Designing a minibinder for transposase ISSpo3

How can a small helical protein grip a surface where charges, nonpolar side chains and loop backbone lie side by side? Polar groups that give up water need new partners, and nonpolar ones need a close fit. That is the problem posed by this site on transposase ISSpo3 from Pseudomonadota. Nothing here was measured experimentally: all structures and binding effects are computational predictions.

The target sequence: MAKPITIIEFMKMFPDDDACLEHLFHARFGMDHQCSRCGETGKWKKLSKQPAYTCQCGNHVHPMVGTPFHKSHTPLQKWFYAMYLFTTTRHGVPAKELQRQLSVNYKTAWRMGHEIRKYLAAVDGDTPLSGHVEADETYLGGREKARKGQSRLTNKAIVVGMVERNGDVITRVVPDTSRNSLEVTVTENVLPGSRISTDEHKGYSDLNKCGFQHETVHHKSKEYVRGDVHTNTIEGFWAMIKRSIRGTHIHVSKDHLPKYLGEFEFRWNLRHHPEVMFPLLLKRLGS

The starting 84-residue binder: MKINREEYEEYKRQLAEFLKLFRPGDREKIERFVANFPDPRSIPELSGELAEVRQSFRLDYSREELKELYRLLRAIFQYELSQR

In silico complex, binder last:
């Protein structure tokens, strides 16, 4: 069984900024990148004083341009180590932990974490779920203290979770819990014909008309399971999120919630294959 | 996404040709999924196989290949359901 790379193996792979840059070059442009000017492949040489590669014809490639690393004063190796930490910890990496591990100021650590979460969020966002899916909604993030005259719920985001049993989870922030919001979200992220289990929330009441095999459990009548009809899997995902937030003392604002959801999806989707997490993140640097 | 019968037959031909780009084990699992979906009795058996294929998709196939696969599957299944 393959195991996640160790910190020692990481340091052998990425001993300095130049090793990280070489990976970034190959991830973004390929092992045999064809020069856009002369058409040659495999002839790229690292410039000694710039984070760039030159073709024999004189054309240059700058692997960091277009990435968050380009204008950062933080060494590229620290970025790669931060990404390693995100793929090897169970409960997330708070900005204070990045600050301590990388010896950077807090604002830098905070920004680095959110840039890495953007990469994590882009892992599998384009492929719908199928088979037997559970759907549920919850309230997350936002300000704990309500503004005067407003409900505490108006300060939180509404999140729909959809989980394929024995598979992946997809989350989406929605504006409300209306049928339009919930059912459109499910339709966009789940293949037609799929079996969908939910509670009896009226926002899911027309899923059968949307091309799904919809079954409900009646939580208000204390029915939580009927055969294989239940929402225990998506509730397990919500519990994982809540434990992560509580264990790291992260305050998750509404504006940044999608990035944290991307991180939580990544951890869930690869939970049985932790050895894939870092290689996949490294591959996505080329996206 | 609504398609007519002619488009459906074309998408099925496209899917069959497209699956030749997949490893035989992955192709077999996808073909079995398509042949049995949406039969409620077969869904529990198929979920684990599709999850395994999805893992392969992350590392072994491009995002463009994955998007095209699911675009074809969605259209085909939508049509088949509309004919019930």
């Amino acid at each position: 069984m393959a195991k996640p790379i160790t910190i020692i193996e990481f340091m052998k792979m990425f001993p300095d900024d130049d090793a990280c840059l070489e990976h970034l070059f190959h991830a973004r442009f390929g092992m045999d990148h064809q020069c856009s000017r002369c058409g040659e492949t495999g002839k790229w040489k690292k410039l000694s004083k710039q984070p760039a590669y030159t073709c024999q014809c004189g054309n240059h490639v700058h692997p960091m341009v277009g990435t968050p690393f380009h204008k950062s004063h933080t060494p590229l190796q620290k970025w790669f180590y931060a990404m390693y930490l995100f793929t090897t910890t169970r409960h997330g990496v708070p900005a204070k932990e990045l600050q301590r591990q990388l010896s950077v100021n807090y604002k830098t650590a905070w920004r680095m974490g959110h840039e890495i979460r953007k990469y994590l969020a882009a892992v599998d966002g384009d492929t719908p779920l199928s088979g037997h899916v559970e759907a549920d909604e919850t309230y997350l993030g936002g300000r704990e203290k309500a503004r005067k005259g407003q409900s505490r719920l108006t300060n939180k985001a509404i999140v729909v979770g959809m989980v394929e049993r024995n598979g992946d989870v997809i989350t989406r922030v929605v504006p409300d819990t209306s049928r339009n919001s919930l059912e459109v979200t499910v339709t966009e992220n789940v293949l037609p014909g799929s079996r969908i289990s939910t509670d009896e929330h009226k926002g899911y009441s027309d899923l059968n008309k949307c091309g799904f095999q919809h079954e409900t459990v009646h939580h208000k009548s204390k029915e939580y399971v009927r055969g294989d009809v239940h929402t225990n899997t998506i509730e397990g995902f919500w519990a994982m999120i809540k434990r992560s937030i509580r264990g790291t003392h992260i305050h998750v604002s509404k504006d940044h919630l999608p990035k944290y959801l991307g991180e939580f999806e990544f951890r869930w989707n690869l939970r049985h294959h932790p050895e894939v997490m870092f290689p996949l993140l490294l591959k996505r640097l080329g996206s | 996404m609504k398609i007519n019968r002619e488009e459906y037959e074309e998408y099925k031909r496209q899917l069959a040709e497209f699956l030749k780009l997949f490893r035989p084990g992955d192709r077999e699992k996808i073909e079995r999924f398509v042949a049995n979906f949406p039969d409620p009795r077969s869904i529990p058996e198929l979920s684990g196989e599709l999850a395994e294929v999805r893992q392969s998709f992350r590392l072994d196939y491009s995002r463009e290949e994955l998007k095209e696969l699911y675009r074809l599957l969605r259209a085909i299944f939508q049509y088949e359901l509309s004919q019930r």

The binder meets the target mainly through its third and fourth helices. Each candidate is built from, and compared with, the best design so far, called the baseline. All substitutions are in the binder.

Problem: What does L81Y do near the end of helix 4?

Solution: Predicted binding is essentially unchanged, so the baseline stays. Leu81 rests on the target's Pro192 and Gly193. The larger tyrosine keeps Gly193 and reaches Gly211 and Gln213 but leaves the proline, apparently an even trade.

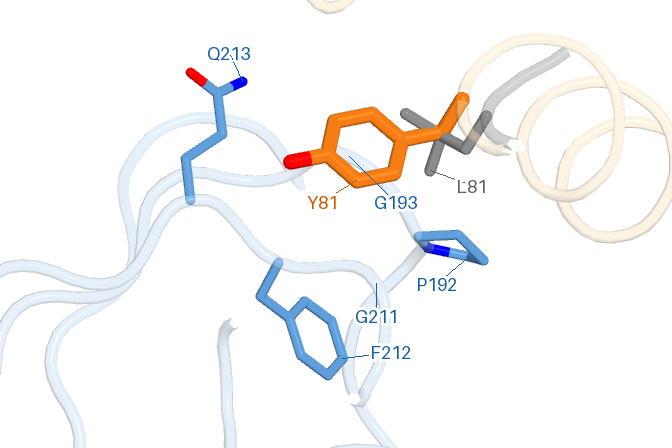
L81Y near target Pro192, Gly193, Gly211 and Gln213, with the old side chain gray, the new one orange and target residues blue. Each close-up shows one of several predicted models, with close polar atoms joined by dashes; the text counts only contacts that most of the models share.

Problem: How does S47L, in helix 3, fare?

Solution: It is predicted to boost binding and becomes the baseline. Ser47 only grazes the target, whereas leucine settles against the target's Ser130, Leu191, Gly193 and Ser194 and forms a backbone hydrogen bond with Ser130. The binder shifts: its Ala51 and Arg58 gain backbone hydrogen bonds with target Ser130 and Arg284, while its Phe37 and Pro38 leave Gly193. Covering this patch with a nonpolar side chain probably seats the helix better.

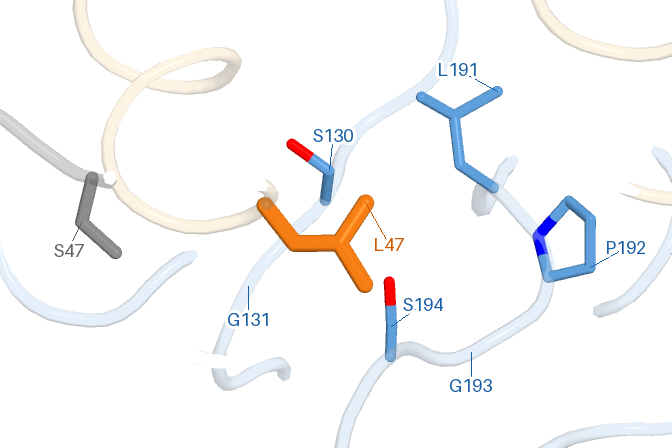
S47L among target Ser130, Leu191, Gly193 and Ser194, with the old binder overlaid on the new pose.

Problem: What follows from L59F, further along helix 3?

Solution: The candidate scores far below the baseline. Leu59 lies against the target's Val276 and Leu280, with a backbone hydrogen bond to Lys283. Phenylalanine is also nonpolar, yet the model finds no reliable binding arrangement. Its rigid ring may fit this patch poorly.

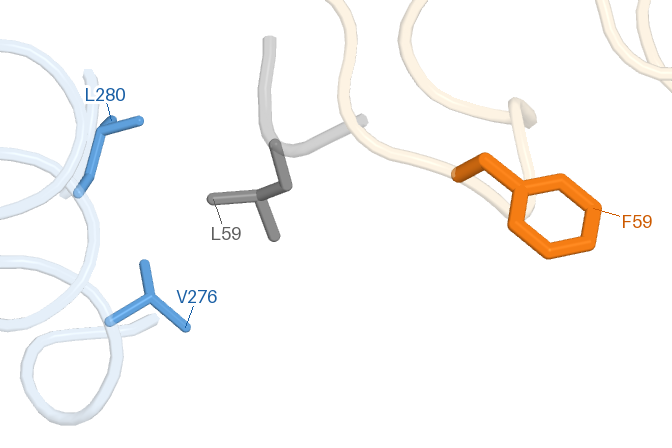
L59F beside target Val276 and Leu280, superimposed on the earlier pose.

Problem: How do Q55R, L59F and R74K work together?

Solution: They are predicted to diminish binding sharply, and the binder's placement becomes uncertain. In the baseline, Gln55 merely brushes the target near Asp168, and Arg74 in helix 4 hydrogen-bonds to the backbone of target Thr187 and Glu188. L59F alone gives a similar drop, so little can be learned about the other two.

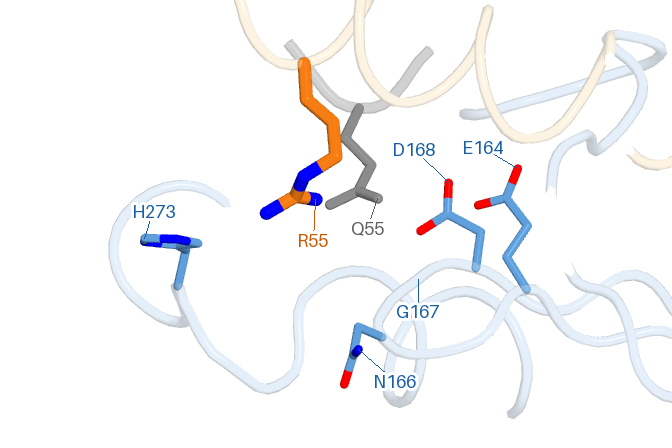
Q55R near target Glu164, Asp168 and His273, superimposed on the earlier pose.

Problem: What happens with R74T?

Solution: It scores below the baseline. Threonine still touches the target's Leu191 but loses arginine's hydrogen bonds to Thr187 and Glu188, probably because it is too short to reach their backbone. A new salt bridge from binder Arg54 to target Glu164 does not appear to compensate.

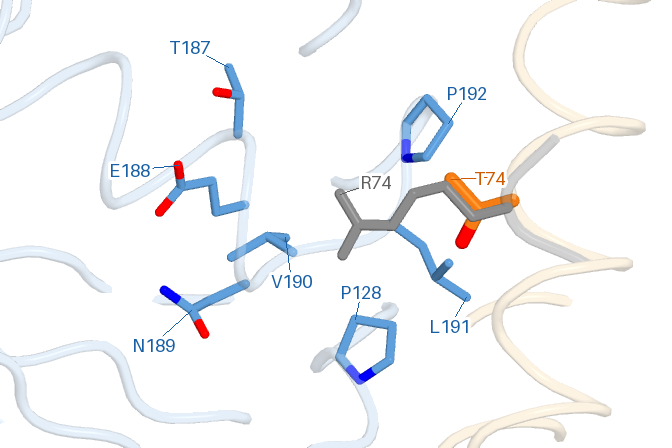
R74T near target Thr187, Glu188 and Leu191.

Problem: What comes of combining I43T, R74K and L81V?

Solution: The combination is predicted to boost binding, and all three enter the baseline. In helix 3, Thr43 rests on the target's Gly193, which isoleucine only skimmed. Lys74, long and positive like arginine, keeps the hydrogen bonds to target Thr187 and Glu188 and lies along Leu191 and Pro192. Val81 retains Pro192 and adds Gly211. A closer fit along this loop is plausible, but no single substitution can be credited.

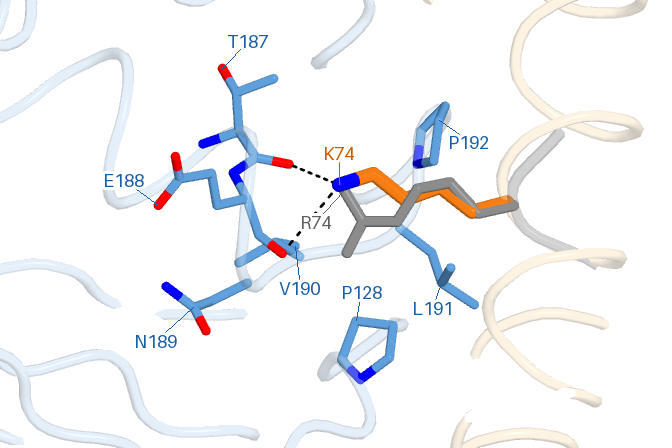
R74K near target Thr187, Glu188, Leu191 and Pro192.

Problem: What is the effect of L47I?

Solution: Predicted binding diminishes greatly. Leucine's contacts with the target's Ser130, Leu191, Gly193 and Ser194 disappear, and isoleucine just grazes Gly131. The two are isomers, so shape is the likely cause: isoleucine branches next to the backbone and may not fit where leucine does.

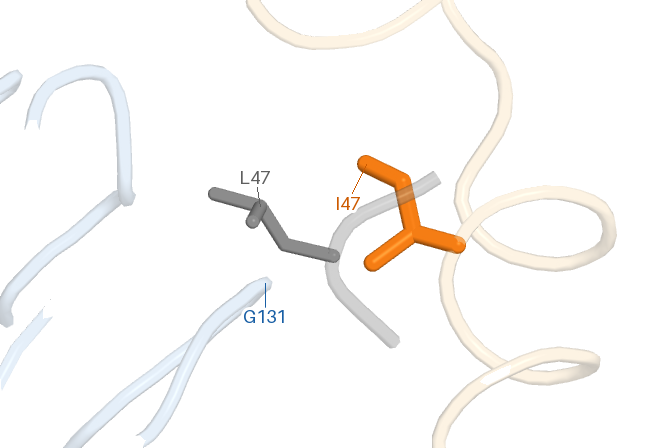
L47I near target Gly131, with the old binder overlaid on the new pose.

Problem: How does D60Q, at the end of helix 3, compare?

Solution: It scores well below the baseline. Asp60 hardly meets the target's Lys283, and glutamine makes no lasting contact. Binder Leu47 also loses its hold on target Ser130 and Leu191. The local contacts do not explain so large an effect.

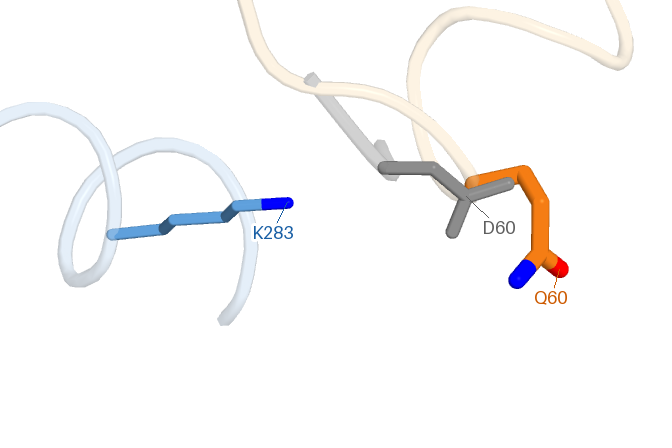
D60Q near target Lys283.

Problem: Where does L59V leave the design?

Solution: It scores far below the baseline, with no dependable placement on the target. Valine may be too short to cover the target's Val276 and Leu280 as leucine does. Taken with phenylalanine, this suggests that the patch selects for size and shape as well as nonpolar character.

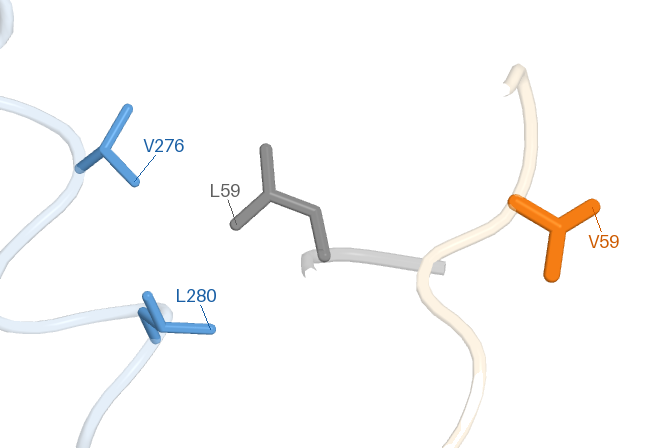
L59V beside target Val276 and Leu280, superimposed on the earlier pose.

Problem: What does R63Y do at the start of helix 4?

Solution: It is predicted to diminish binding substantially. Arg63 touches the target's Ala122 and forms a salt bridge with Asp126. Tyrosine instead meets Asp124 and Gly125 and hydrogen-bonds to the Asp126 backbone, while binder Leu47 slips off target Ser130 and Leu191. A neutral hydrogen bond seems a poor replacement for the charge pair.

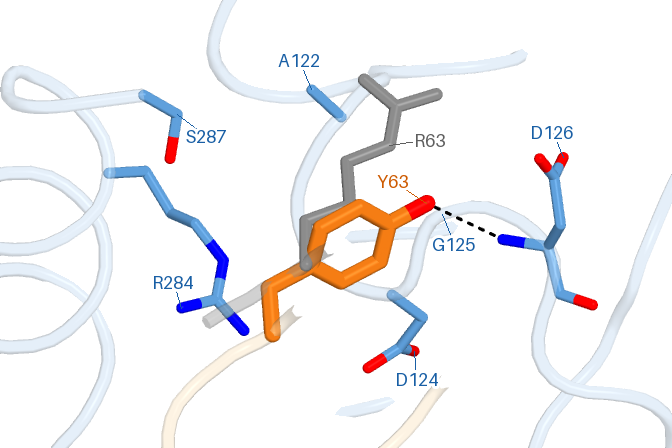
R63Y near target Ala122, Asp124, Gly125 and Asp126.

Problem: How do T43Y, L47R and R54K fare, all in helix 3?

Solution: Together they score far below the baseline. Tyr43 gains a hydrogen bond to the backbone of target Gly193, but Arg47 gives up leucine's packing and brings a positive charge near target Arg165. Arg54 hydrogen-bonds to target Thr127 and pairs with Asp168; lysine pairs with Glu164 and Asp168 but trades Thr127 for the Pro128 backbone. Binder Arg63 also loses its salt bridge. Any of these changes could contribute.

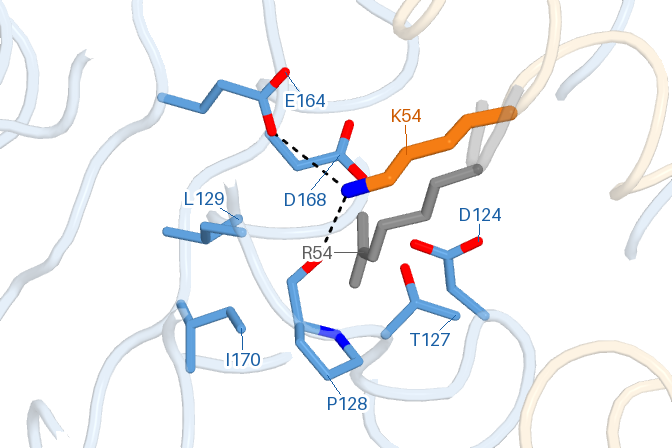
R54K near target Thr127, Pro128, Glu164 and Asp168.

Problem: What results from R58E in helix 3?

Solution: A large drop in binding is predicted. Arg58 forms salt bridges with the target's Asp124 and Asp168 and leans on Leu280. Glutamate puts a negative charge beside those same aspartates, and the likely repulsion seems to outweigh its new salt bridge with target Arg284.

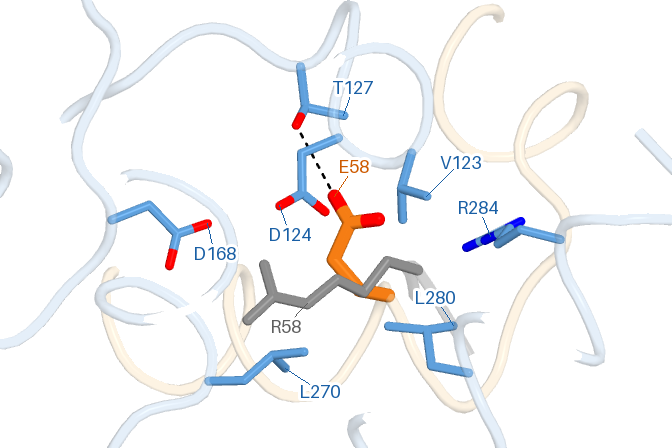
R58E among target Asp124, Asp168, Leu280 and Arg284.

Problem: What do G48S, Q55Y and D60E do as a group?

Solution: This candidate scores well below the baseline. All three original residues sit at the fringe of the interface. Tyr55 reaches the target's His273, Ser48 and Glu60 find no steady partner, and Leu47 loses target Leu191. These modest changes leave the size of the drop unexplained.

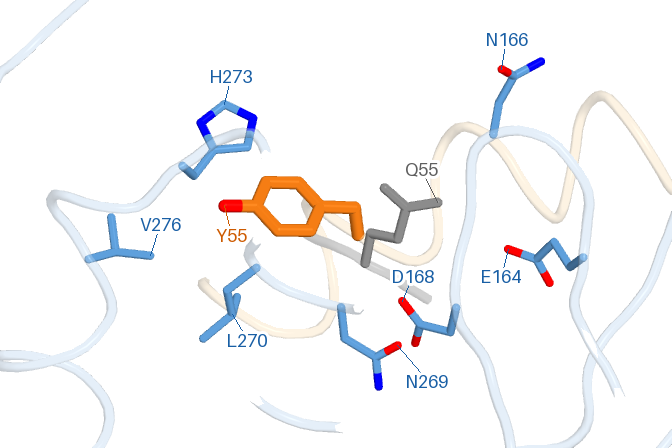
Q55Y near target Asp168, Asn269 and His273.

Problem: What about F37W, R54K and Y61E, spanning helix 2, helix 3 and the following loop?

Solution: They are predicted to diminish binding markedly. Phe37 scarcely reaches the target, whereas tryptophan covers its Gly131, Gly193 and Ser194 and hydrogen-bonds to the Pro192 backbone. Lys54 pairs with target Glu164 but loses Thr127 and Asp168. Glu61 touches target Lys283 but lacks tyrosine's backbone hydrogen bond to Arg284. Binder Leu47 loses much of its contact, perhaps displaced by the tryptophan, though the effects cannot be separated.

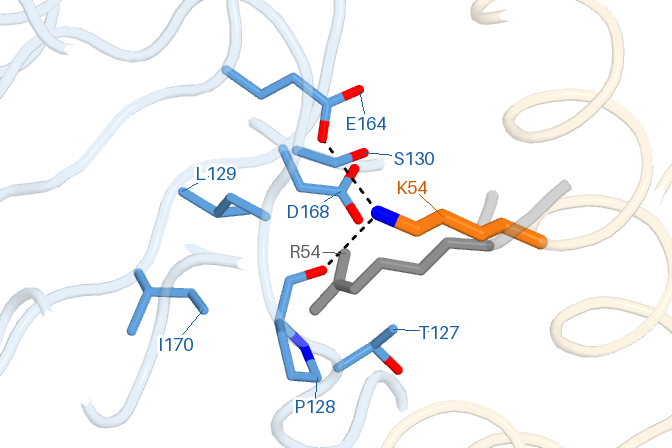
R54K near target Thr127, Pro128, Glu164 and Asp168.

Problem: How does R54L perform?

Solution: It scores far below the baseline, and the model cannot place the binder with confidence. Leucine can neither hydrogen-bond through its side chain to the target's Thr127 nor balance the charge of Asp168, so this polar spot probably loses the partner it needs.

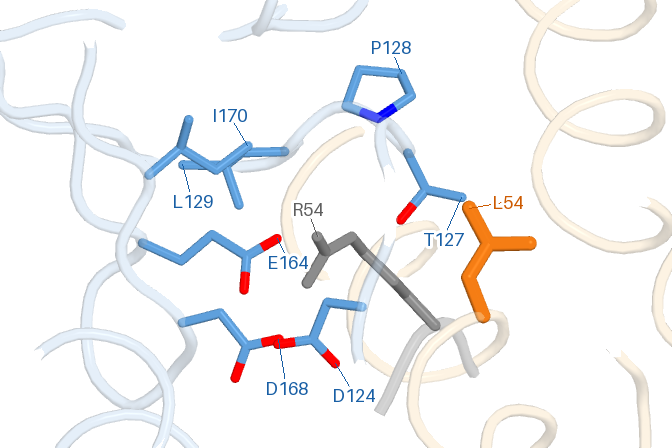
R54L near target Thr127 and Asp168, superimposed on the earlier pose.

Problem: What follows from R58I, R63N and K74N?

Solution: Predicted binding diminishes steeply. Ile58 rests on the target's Val123 and Leu280 without arginine's salt bridges. Asn63 swaps the pairing with target Asp126 for a hydrogen bond to Arg284. Asn74 keeps target Leu191 and Pro192 but misses the Thr187 and Glu188 backbone. Binder Leu47 loses contacts too. Removing these long, positive side chains is the probable cause, with each one's share unknown.

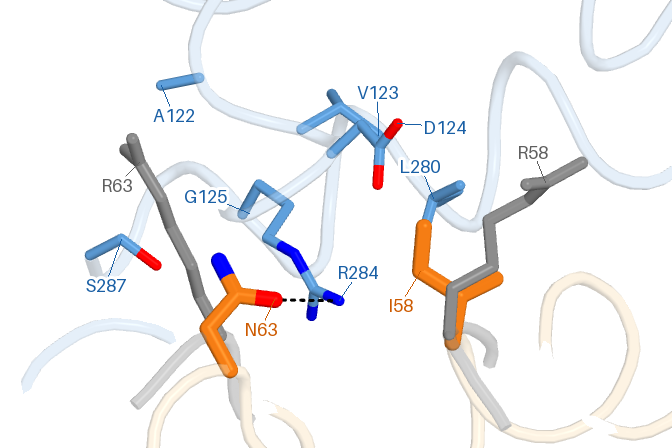
R58I and R63N near target Val123, Asp124, Gly125, Leu280 and Arg284.

Problem: What is the result of R54A, L66Y and F77H?

Solution: The set scores far below the baseline and yields no trustworthy complex. Alanine removes Arg54's polar links to the target's Thr127 and Asp168. In helix 4, tyrosine enlarges a residue that only brushes target Thr127 and Arg284, and histidine makes the ring facing target Leu191 more polar. Losing Arg54 might suffice, as R54L suggests, but it is not isolated here.

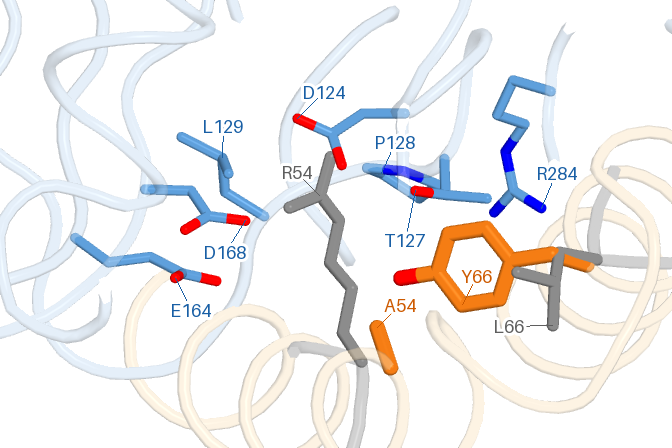
R54A and L66Y near target Thr127, Asp168 and Arg284, superimposed on the earlier pose.

The best design overall carries I43T, S47L, R74K and L81V. It scores far above the start, and its interface is predicted with confidence.

Its sequence: MKINREEYEEYKRQLAEFLKLFRPGDREKIERFVANFPDPRSTPELLGELAEVRQSFRLDYSREELKELYRLLKAIFQYEVSQR

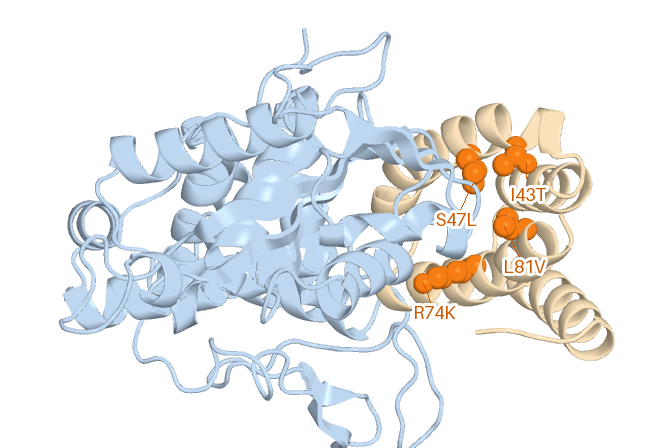
The final complex, with the target pale blue, the binder pale orange and side chains that differ from the start as orange spheres.

What does this target want from a binder? The predictions favor arginine at binder positions 54, 58 and 63, facing the target's Asp168, Asp124 and Asp126, and a long, positive hydrogen-bond donor at 74 for the backbone of target Thr187 and Glu188. They favor leucine at 47, against target Ser130 and Leu191, and at 59, against target Val276 and Leu280. Binder Tyr70, Phe77 and Val81 add nonpolar cover along target Leu191 and Pro192, and position 81 tolerates some variety.

The predictions disfavor neutralizing or reversing those positive charges, shortening position 74, and replacing either leucine, even with a similar nonpolar residue. They also favor keeping Asp60 despite its minimal contact. A new contact seldom appears to make up for disturbing the established charge pairs or the fit of Leu47.